Client: How does a binder grip a site that mixes exposed strand backbone, greasy side chains and charges of both signs?

Consultant: It has to satisfy hydrogen bonds, cover nonpolar surface and accommodate those charges together. All structures and outcomes here are model predictions rather than experimental results.

Client: The target is NADH-quinone oxidoreductase subunit C from Mycolicibacterium vinylchloridicum: MFGISGSGDTSGYGRLVREVALPGSTPRPYGGYFDELVDRLAEVLGADAFGAAVERIVVFRGQLTLEIRRQHLVSVAQVLRDDEQLRFELCCGVSGVHYPDDAGRELHAFYPLMSITHNRRVQLEVACRD

The starting design is an 86-residue minibinder: QFTPAVFRFVVRTPDNQVILRFELDGGRIYVIIRDPDGRMQVRPVSRRQLRRILKRLLRDVGGDDDETVKDFLELVFEAARLFARF

Here is the predicted structure of the unmutated complex.
Amino acid sequence: MFGISGSGDTSGYGRLVREVALPGSTPRPYGGYFDELVDRLAEVLGADAFGAAVERIVVFRGQLTLEIRRQHLVSVAQVLRDDEQLRFELCCGVSGVHYPDDAGRELHAFYPLMSITHNRRVQLEVACRD
Amino acid sequence: QFTPAVFRFVVRTPDNQVILRFELDGGRIYVIIRDPDGRMQVRPVSRRQLRRILKRLLRDVGGDDDETVKDFLELVFEAARLFARF
Repeated sequence: MFGISGSGDTSGYGRLVREVALPGSTPRPYGGYFDELVDRLAEVLGADAFGAAVERIVVFRGQLTLEIRRQHLVSVAQVLRDDEQLRFELCCGVSGVHYPDDAGRELHAFYPLMSITHNRRVQLEVACRD
Repeated sequence: QFTPAVFRFVVRTPDNQVILRFELDGGRIYVIIRDPDGRMQVRPVSRRQLRRILKRLLRDVGGDDDETVKDFLELVFEAARLFARF
């Protein structure tokens, strides 16, 4: 992880832009508050719902991204927003990235969220037509 | 620009070339276009106009079908409703 030099986030409201290939999940430990965040989300959703909703977990350049299946976006976002230990109430903007080589899933939406309450950040990524 | 009532959207390639900027402000959609002078201009559009513009621009960078563009916009606007009230 430390040796990877990716694009800086200069205009995308905390959005992380990766190369054209989509990386697999980052192994634990994620570091910082990220492990606690993911553990709490899984605790509130329950293991089955968490496994159904979260497709991939990526940490890159100090940013945690949860890849969420489209049909579960609303339920995951509501937990992130409303849970007392999470409180991700602010969306800093929305980005879309077009991956022409990701057939059937070319457009991804990115939702950089912030918890003012806990001074924490997490990004959601959702591929359309998932 | 940060305000609770305005969502800013950027569609780009993986190598950070911007395809389209648009905003959602009070249920209205605005496309943000750079004119020849380099100034950013804001133009109101309908949802159908936004879909057509995005489809055309994506064709220029590798193409995408109309249904994928429709699904993307539905996803974007669905999430905007969740967070528009901060």

Each mutant is compared with the incumbent, the best design so far. Would I regret ordering p.Phe2Tyr, going by predicted binding?

Consultant: Not really; it is about unchanged. The binder's loop residue Phe2 rests on target Leu90, while tyrosine finds no steady partner, so that contact seems dispensable. Phe2 stays.

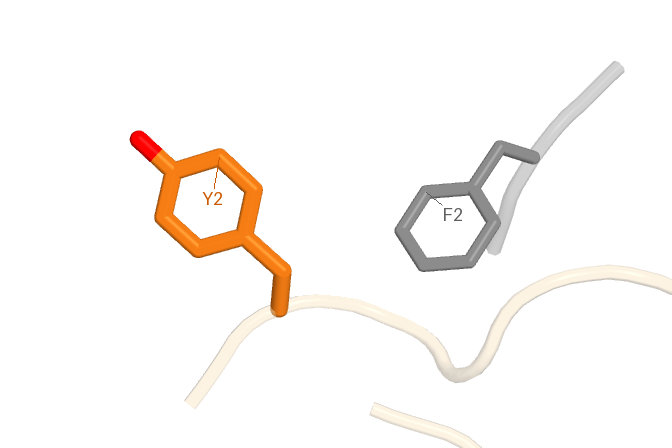
p.Phe2Tyr, with the old side chain gray and the new orange; target residues, blue in close-ups, are too distant to appear. Only one of the repeated predictions is pictured each time, with dashes for its possible hydrogen bonds; the discussion ignores those that don't recur across predictions.

Client: Is p.Phe72Leu predicted to bind better, worse or the same?

Consultant: Worse. In the binder's second helix, Phe72 covers target Gly96, Leu107, Ala109 and Cys128, a patch suited to a broad nonpolar ring. Leucine yields no reliable pose, leaving the cause uncertain.

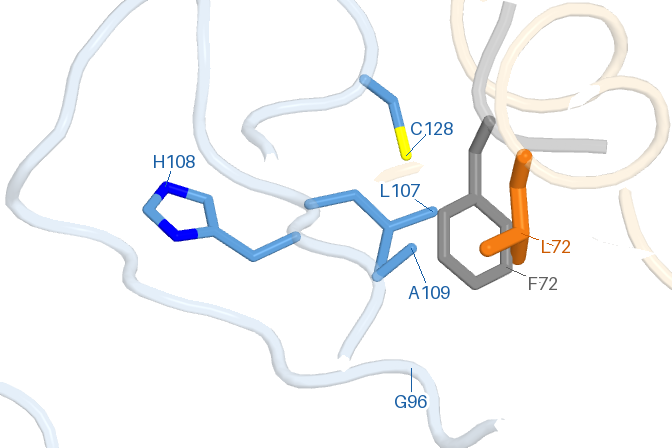
p.Phe72Leu with target Gly96, Leu107, Ala109 and Cys128.

Client: Tell me plainly whether p.Phe86Arg helps or harms predicted binding.

Consultant: Neither, really. The binder's last residue gives up packing against target Glu89 and Leu90 and puts a positive charge near target Arg81. That sounds unfavorable, but a chain end may adjust easily. The incumbent stands.

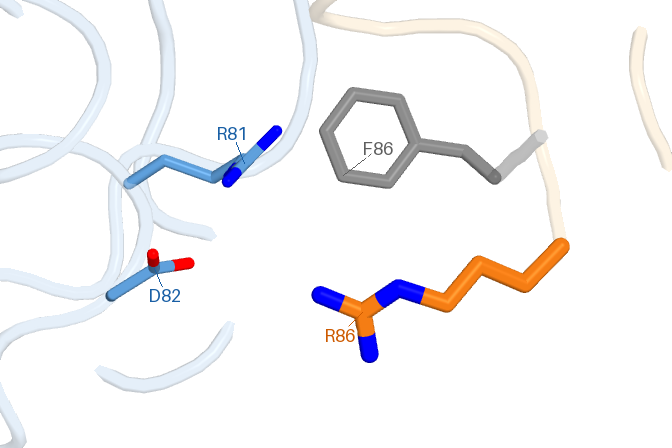
p.Phe86Arg with target Arg81 and Asp82.

Client: Would the predictions make me regret p.Glu74Lys?

Consultant: Not really; binding looks much the same. Glu74, in the binder's second helix, only grazes target Arg70. Lysine brings like charges together, apparently too peripherally to matter, and is not adopted.

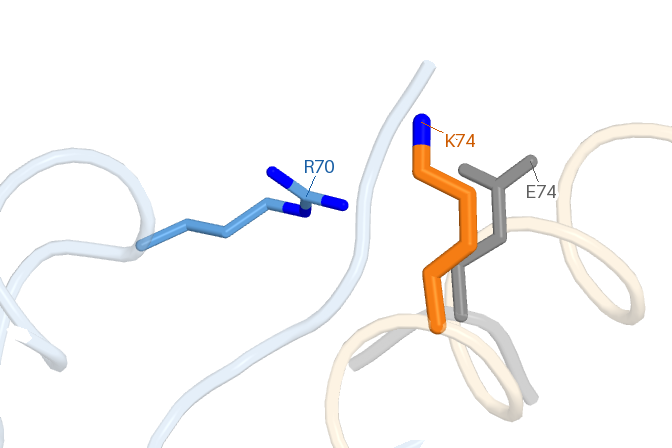
p.Glu74Lys with target Arg70.

Client: How does p.Leu75Trp compare in predicted binding?

Consultant: It is worse. The binder's neighboring Leu75 nestles against target Arg70, Ala109 and Val126, and its backbone hydrogen-bonds to target Tyr111. Tryptophan may be too bulky, though the mutant has no trustworthy pose to confirm that.

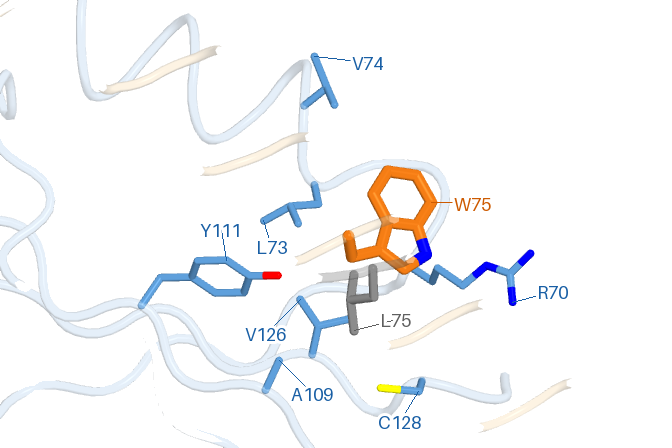
p.Leu75Trp with target Arg70, Ala109, Tyr111 and Val126.

Client: Does p.Val61Met help or harm modelled binding?

Consultant: Neither. Val61, in the binder's first helix, brushes target His98. Methionine also reaches target Pro100, but both touches are light, probably burying little surface. Val61 stays.

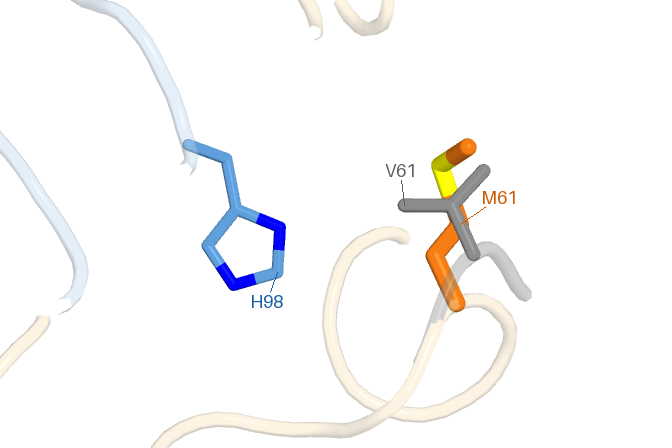
p.Val61Met with target His98.

Client: Is p.Phe72Val an order I'd regret, as modelled?

Consultant: Not really; predicted binding is about level. Of the ring's target partners, valine keeps only Cys128. The binder shifts, its Val61 settling on target His98 and its Val76 on target Val94, which may compensate. Since leucine fares worse, size alone cannot explain this position. Phe72 remains.

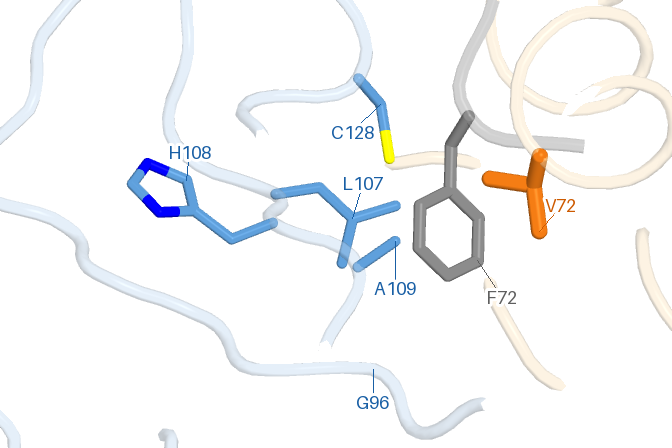
p.Phe72Val with target Gly96, Leu107, Ala109 and Cys128.

Client: Is the predicted binding of p.Phe83Trp better, worse or the same?

Consultant: Better. Late in the binder's second helix, Phe83 sits against target Ala77, Cys91 and Leu113. Tryptophan keeps those, adds target Leu90 and hydrogen-bonds to the backbone of target Phe88. The likely advantage is a larger ring with an NH donor, which phenylalanine lacks. This mutant becomes the incumbent.

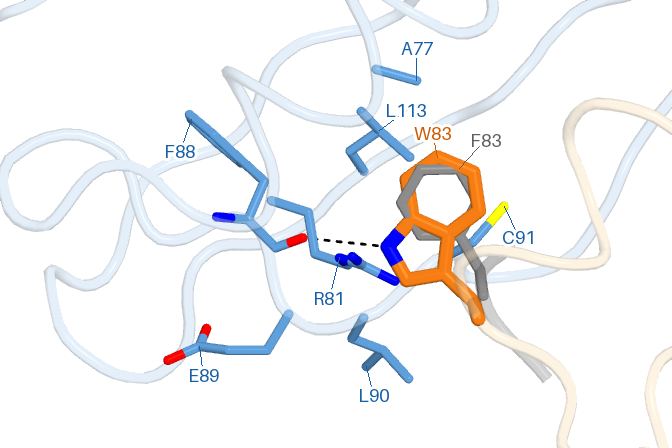
p.Phe83Trp with target Ala77, Phe88, Leu90, Cys91 and Leu113.

Client: Plainly, does adding p.Asp64Val help or harm predicted binding?

Consultant: It helps greatly. The binder's loop residue Asp64 lies near target Glu106, acid beside acid. Valine only skims target His98, Glu106 and Leu107, while the backbone of binder Gly63 gains a hydrogen bond to that histidine. Relieved repulsion and a better-seated loop plausibly explain the gain. The new incumbent carries Val64 and Trp83.

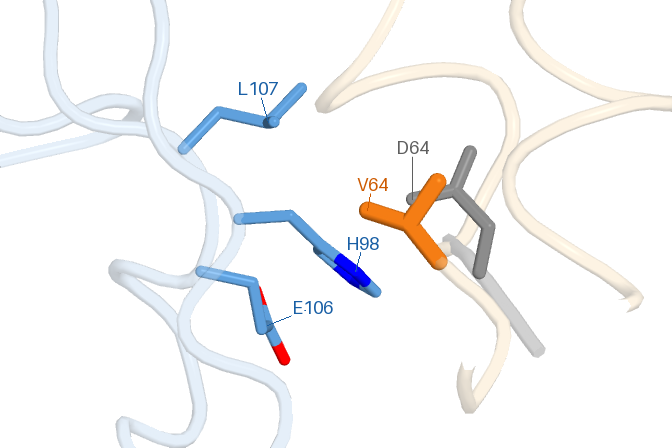
p.Asp64Val with target His98, Glu106 and Leu107.

Client: Should I expect to regret p.Val10Phe?

Consultant: Probably; predicted binding gets worse. Val10, in the binder's first strand, makes backbone hydrogen bonds with target Val94 and Gly96 and leans on target Ser95. Phenylalanine keeps the bonds but loses that packing, suggesting a compact, branched side chain fits better.

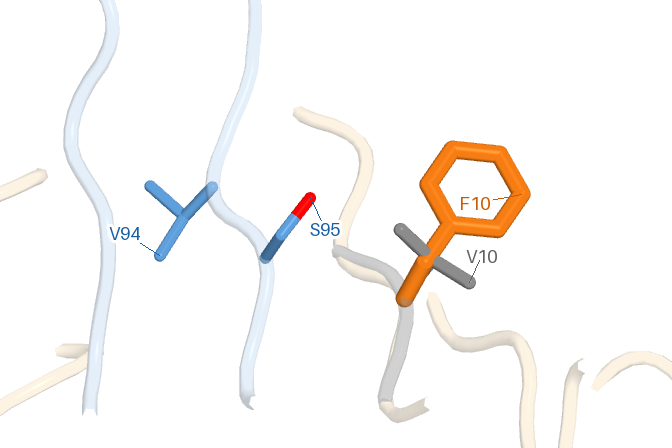
p.Val10Phe with target Val94 and Ser95.

Client: Where does p.Pro14Gly stand in predicted binding?

Consultant: Far worse. Pro14, in the loop after that strand, lies against target Val97 and Tyr99; glycine holds nothing steadily. The pose shifts, with binder Val6 now pairing with target Val94 and binder Arg8 with target Gly96. Proline's packing and rigidity may keep the strands in register.

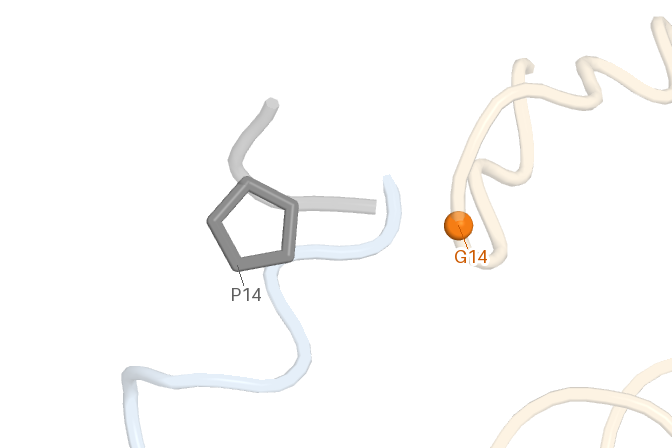
p.Pro14Gly, with no target residue near enough to draw.

Client: Is p.Thr68Gln a help or a harm to computed binding?

Consultant: A large harm. Thr68, in the binder's second helix, touches target Leu107 and Cys128 and hydrogen-bonds to target Arg129. Glutamine keeps the packing but bonds instead to the backbone of target Glu106 and Leu107. Binder Asp65 also ends up near target Asp130. Losing the arginine bond and crowding two acids may outweigh the new contacts.

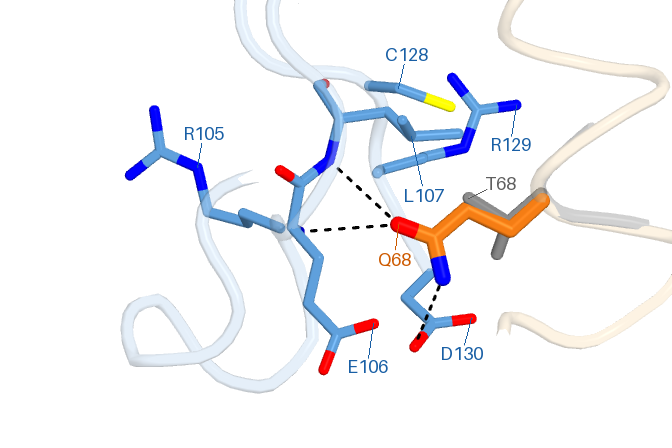
p.Thr68Gln with target Glu106, Leu107, Cys128, Arg129 and Asp130.

Client: Would I be sorry to order p.Asp65Ser?

Consultant: Probably; modelled binding weakens. The binder's loop residue Asp65 forms a salt bridge with target Arg129, whereas neutral serine makes no lasting contact. Binder Asp71 gains a hydrogen bond to that arginine's backbone, apparently an inadequate substitute.

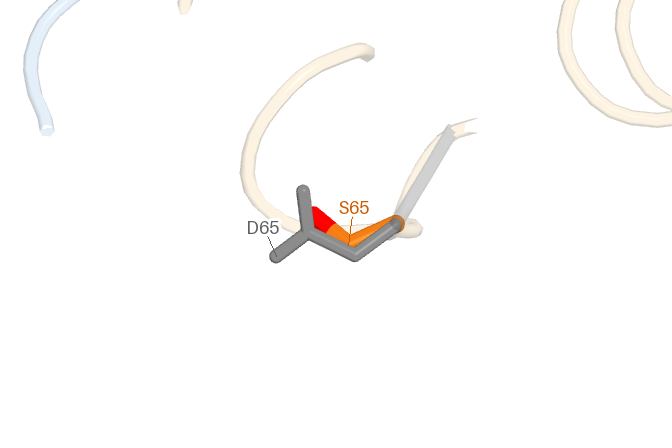
p.Asp65Ser, with no target residue within drawing range.

Client: Does p.Ala5Met come out better, worse or the same?

Consultant: Far worse in predicted binding. Neither residue steadily touches the target from this binder loop. Elsewhere, binder Val11, Val76 and Ala79 lose their packing on target Gly96, Val94 and Leu73, respectively. The effect seems indirect, and the contacts don't reveal its cause.

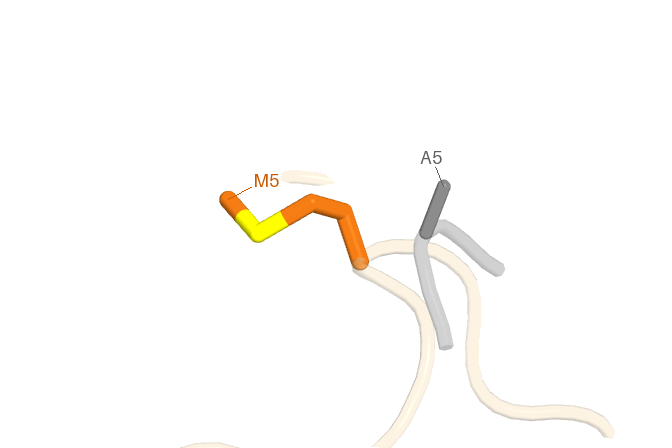
p.Ala5Met, with no target residue close enough to show.

Client: Tell me whether p.Glu78Tyr is expected to help or harm binding.

Consultant: It harms it. Glu78, in the binder's second helix, forms a salt bridge with target Arg70 and packs against target Val74. Tyrosine preserves only the packing, so the charge probably matters.

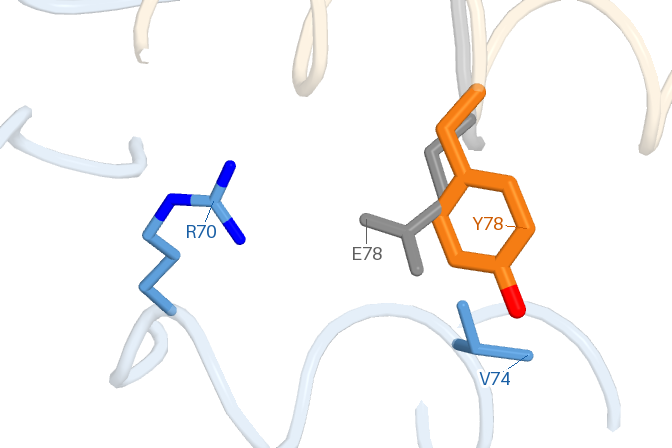
p.Glu78Tyr with target Arg70 and Val74.

Client: Is p.Arg8Met something I'd regret ordering?

Consultant: Probably; predicted binding falls steeply. Arg8, in the binder's first strand, pairs backbone to backbone with target Val94. Methionine merely brushes target Gly93 and Val94, and binder Phe7, Val11 and Leu75 each lose some packing. The strand seems to loosen, though why a side-chain swap breaks a backbone bond is unclear.

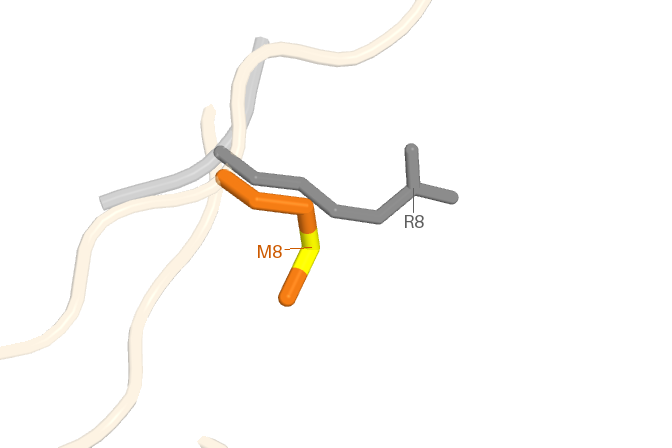
p.Arg8Met, with no target residue near enough to appear.

Client: Which design is best overall?

Consultant: The one carrying p.Phe83Trp and p.Asp64Val, with a confidently modelled interface and far better predicted binding than the start: QFTPAVFRFVVRTPDNQVILRFELDGGRIYVIIRDPDGRMQVRPVSRRQLRRILKRLLRDVGGVDDETVKDFLELVFEAARLWARF

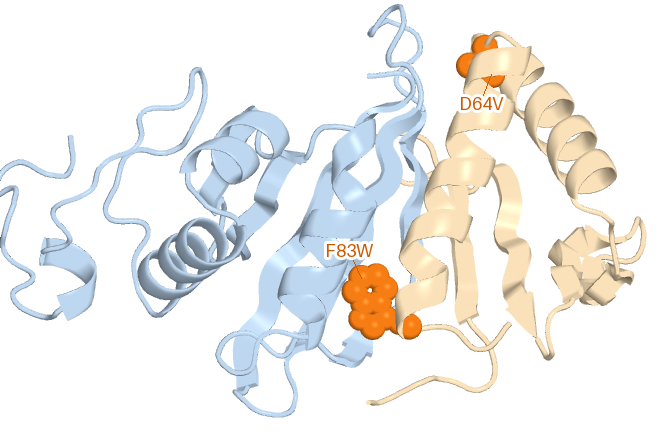
The final complex, target pale blue and binder pale orange, with the side chains of p.Asp64Val and p.Phe83Trp as orange spheres.

Client: So what does this target want from a binder?

Consultant: The predictions favor a strand paired along target Val94, Gly96 and His98, using binder Arg8, compact Val10 and Arg12, followed by rigid Pro14. Alongside, they favor a helix with a nonpolar face: binder Phe72 over target Leu107 and Ala109, medium-sized Leu75, and Trp83 providing both bulk and a hydrogen-bond donor.

Around that core, they favor binder acids at 65 and 78 facing target Arg129 and Arg70, short polar Thr68, and uncharged valine at 64 beside target Glu106. Binder positions 2, 61, 74 and 86 tolerate the mutations tried. The things to avoid in the binder are an acid at 64, aromatic bulk at 10 or 75, glycine at 14, glutamine at 68, leucine at 72, methionine at 5 or 8, and loss of the salt bridges at 65 and 78.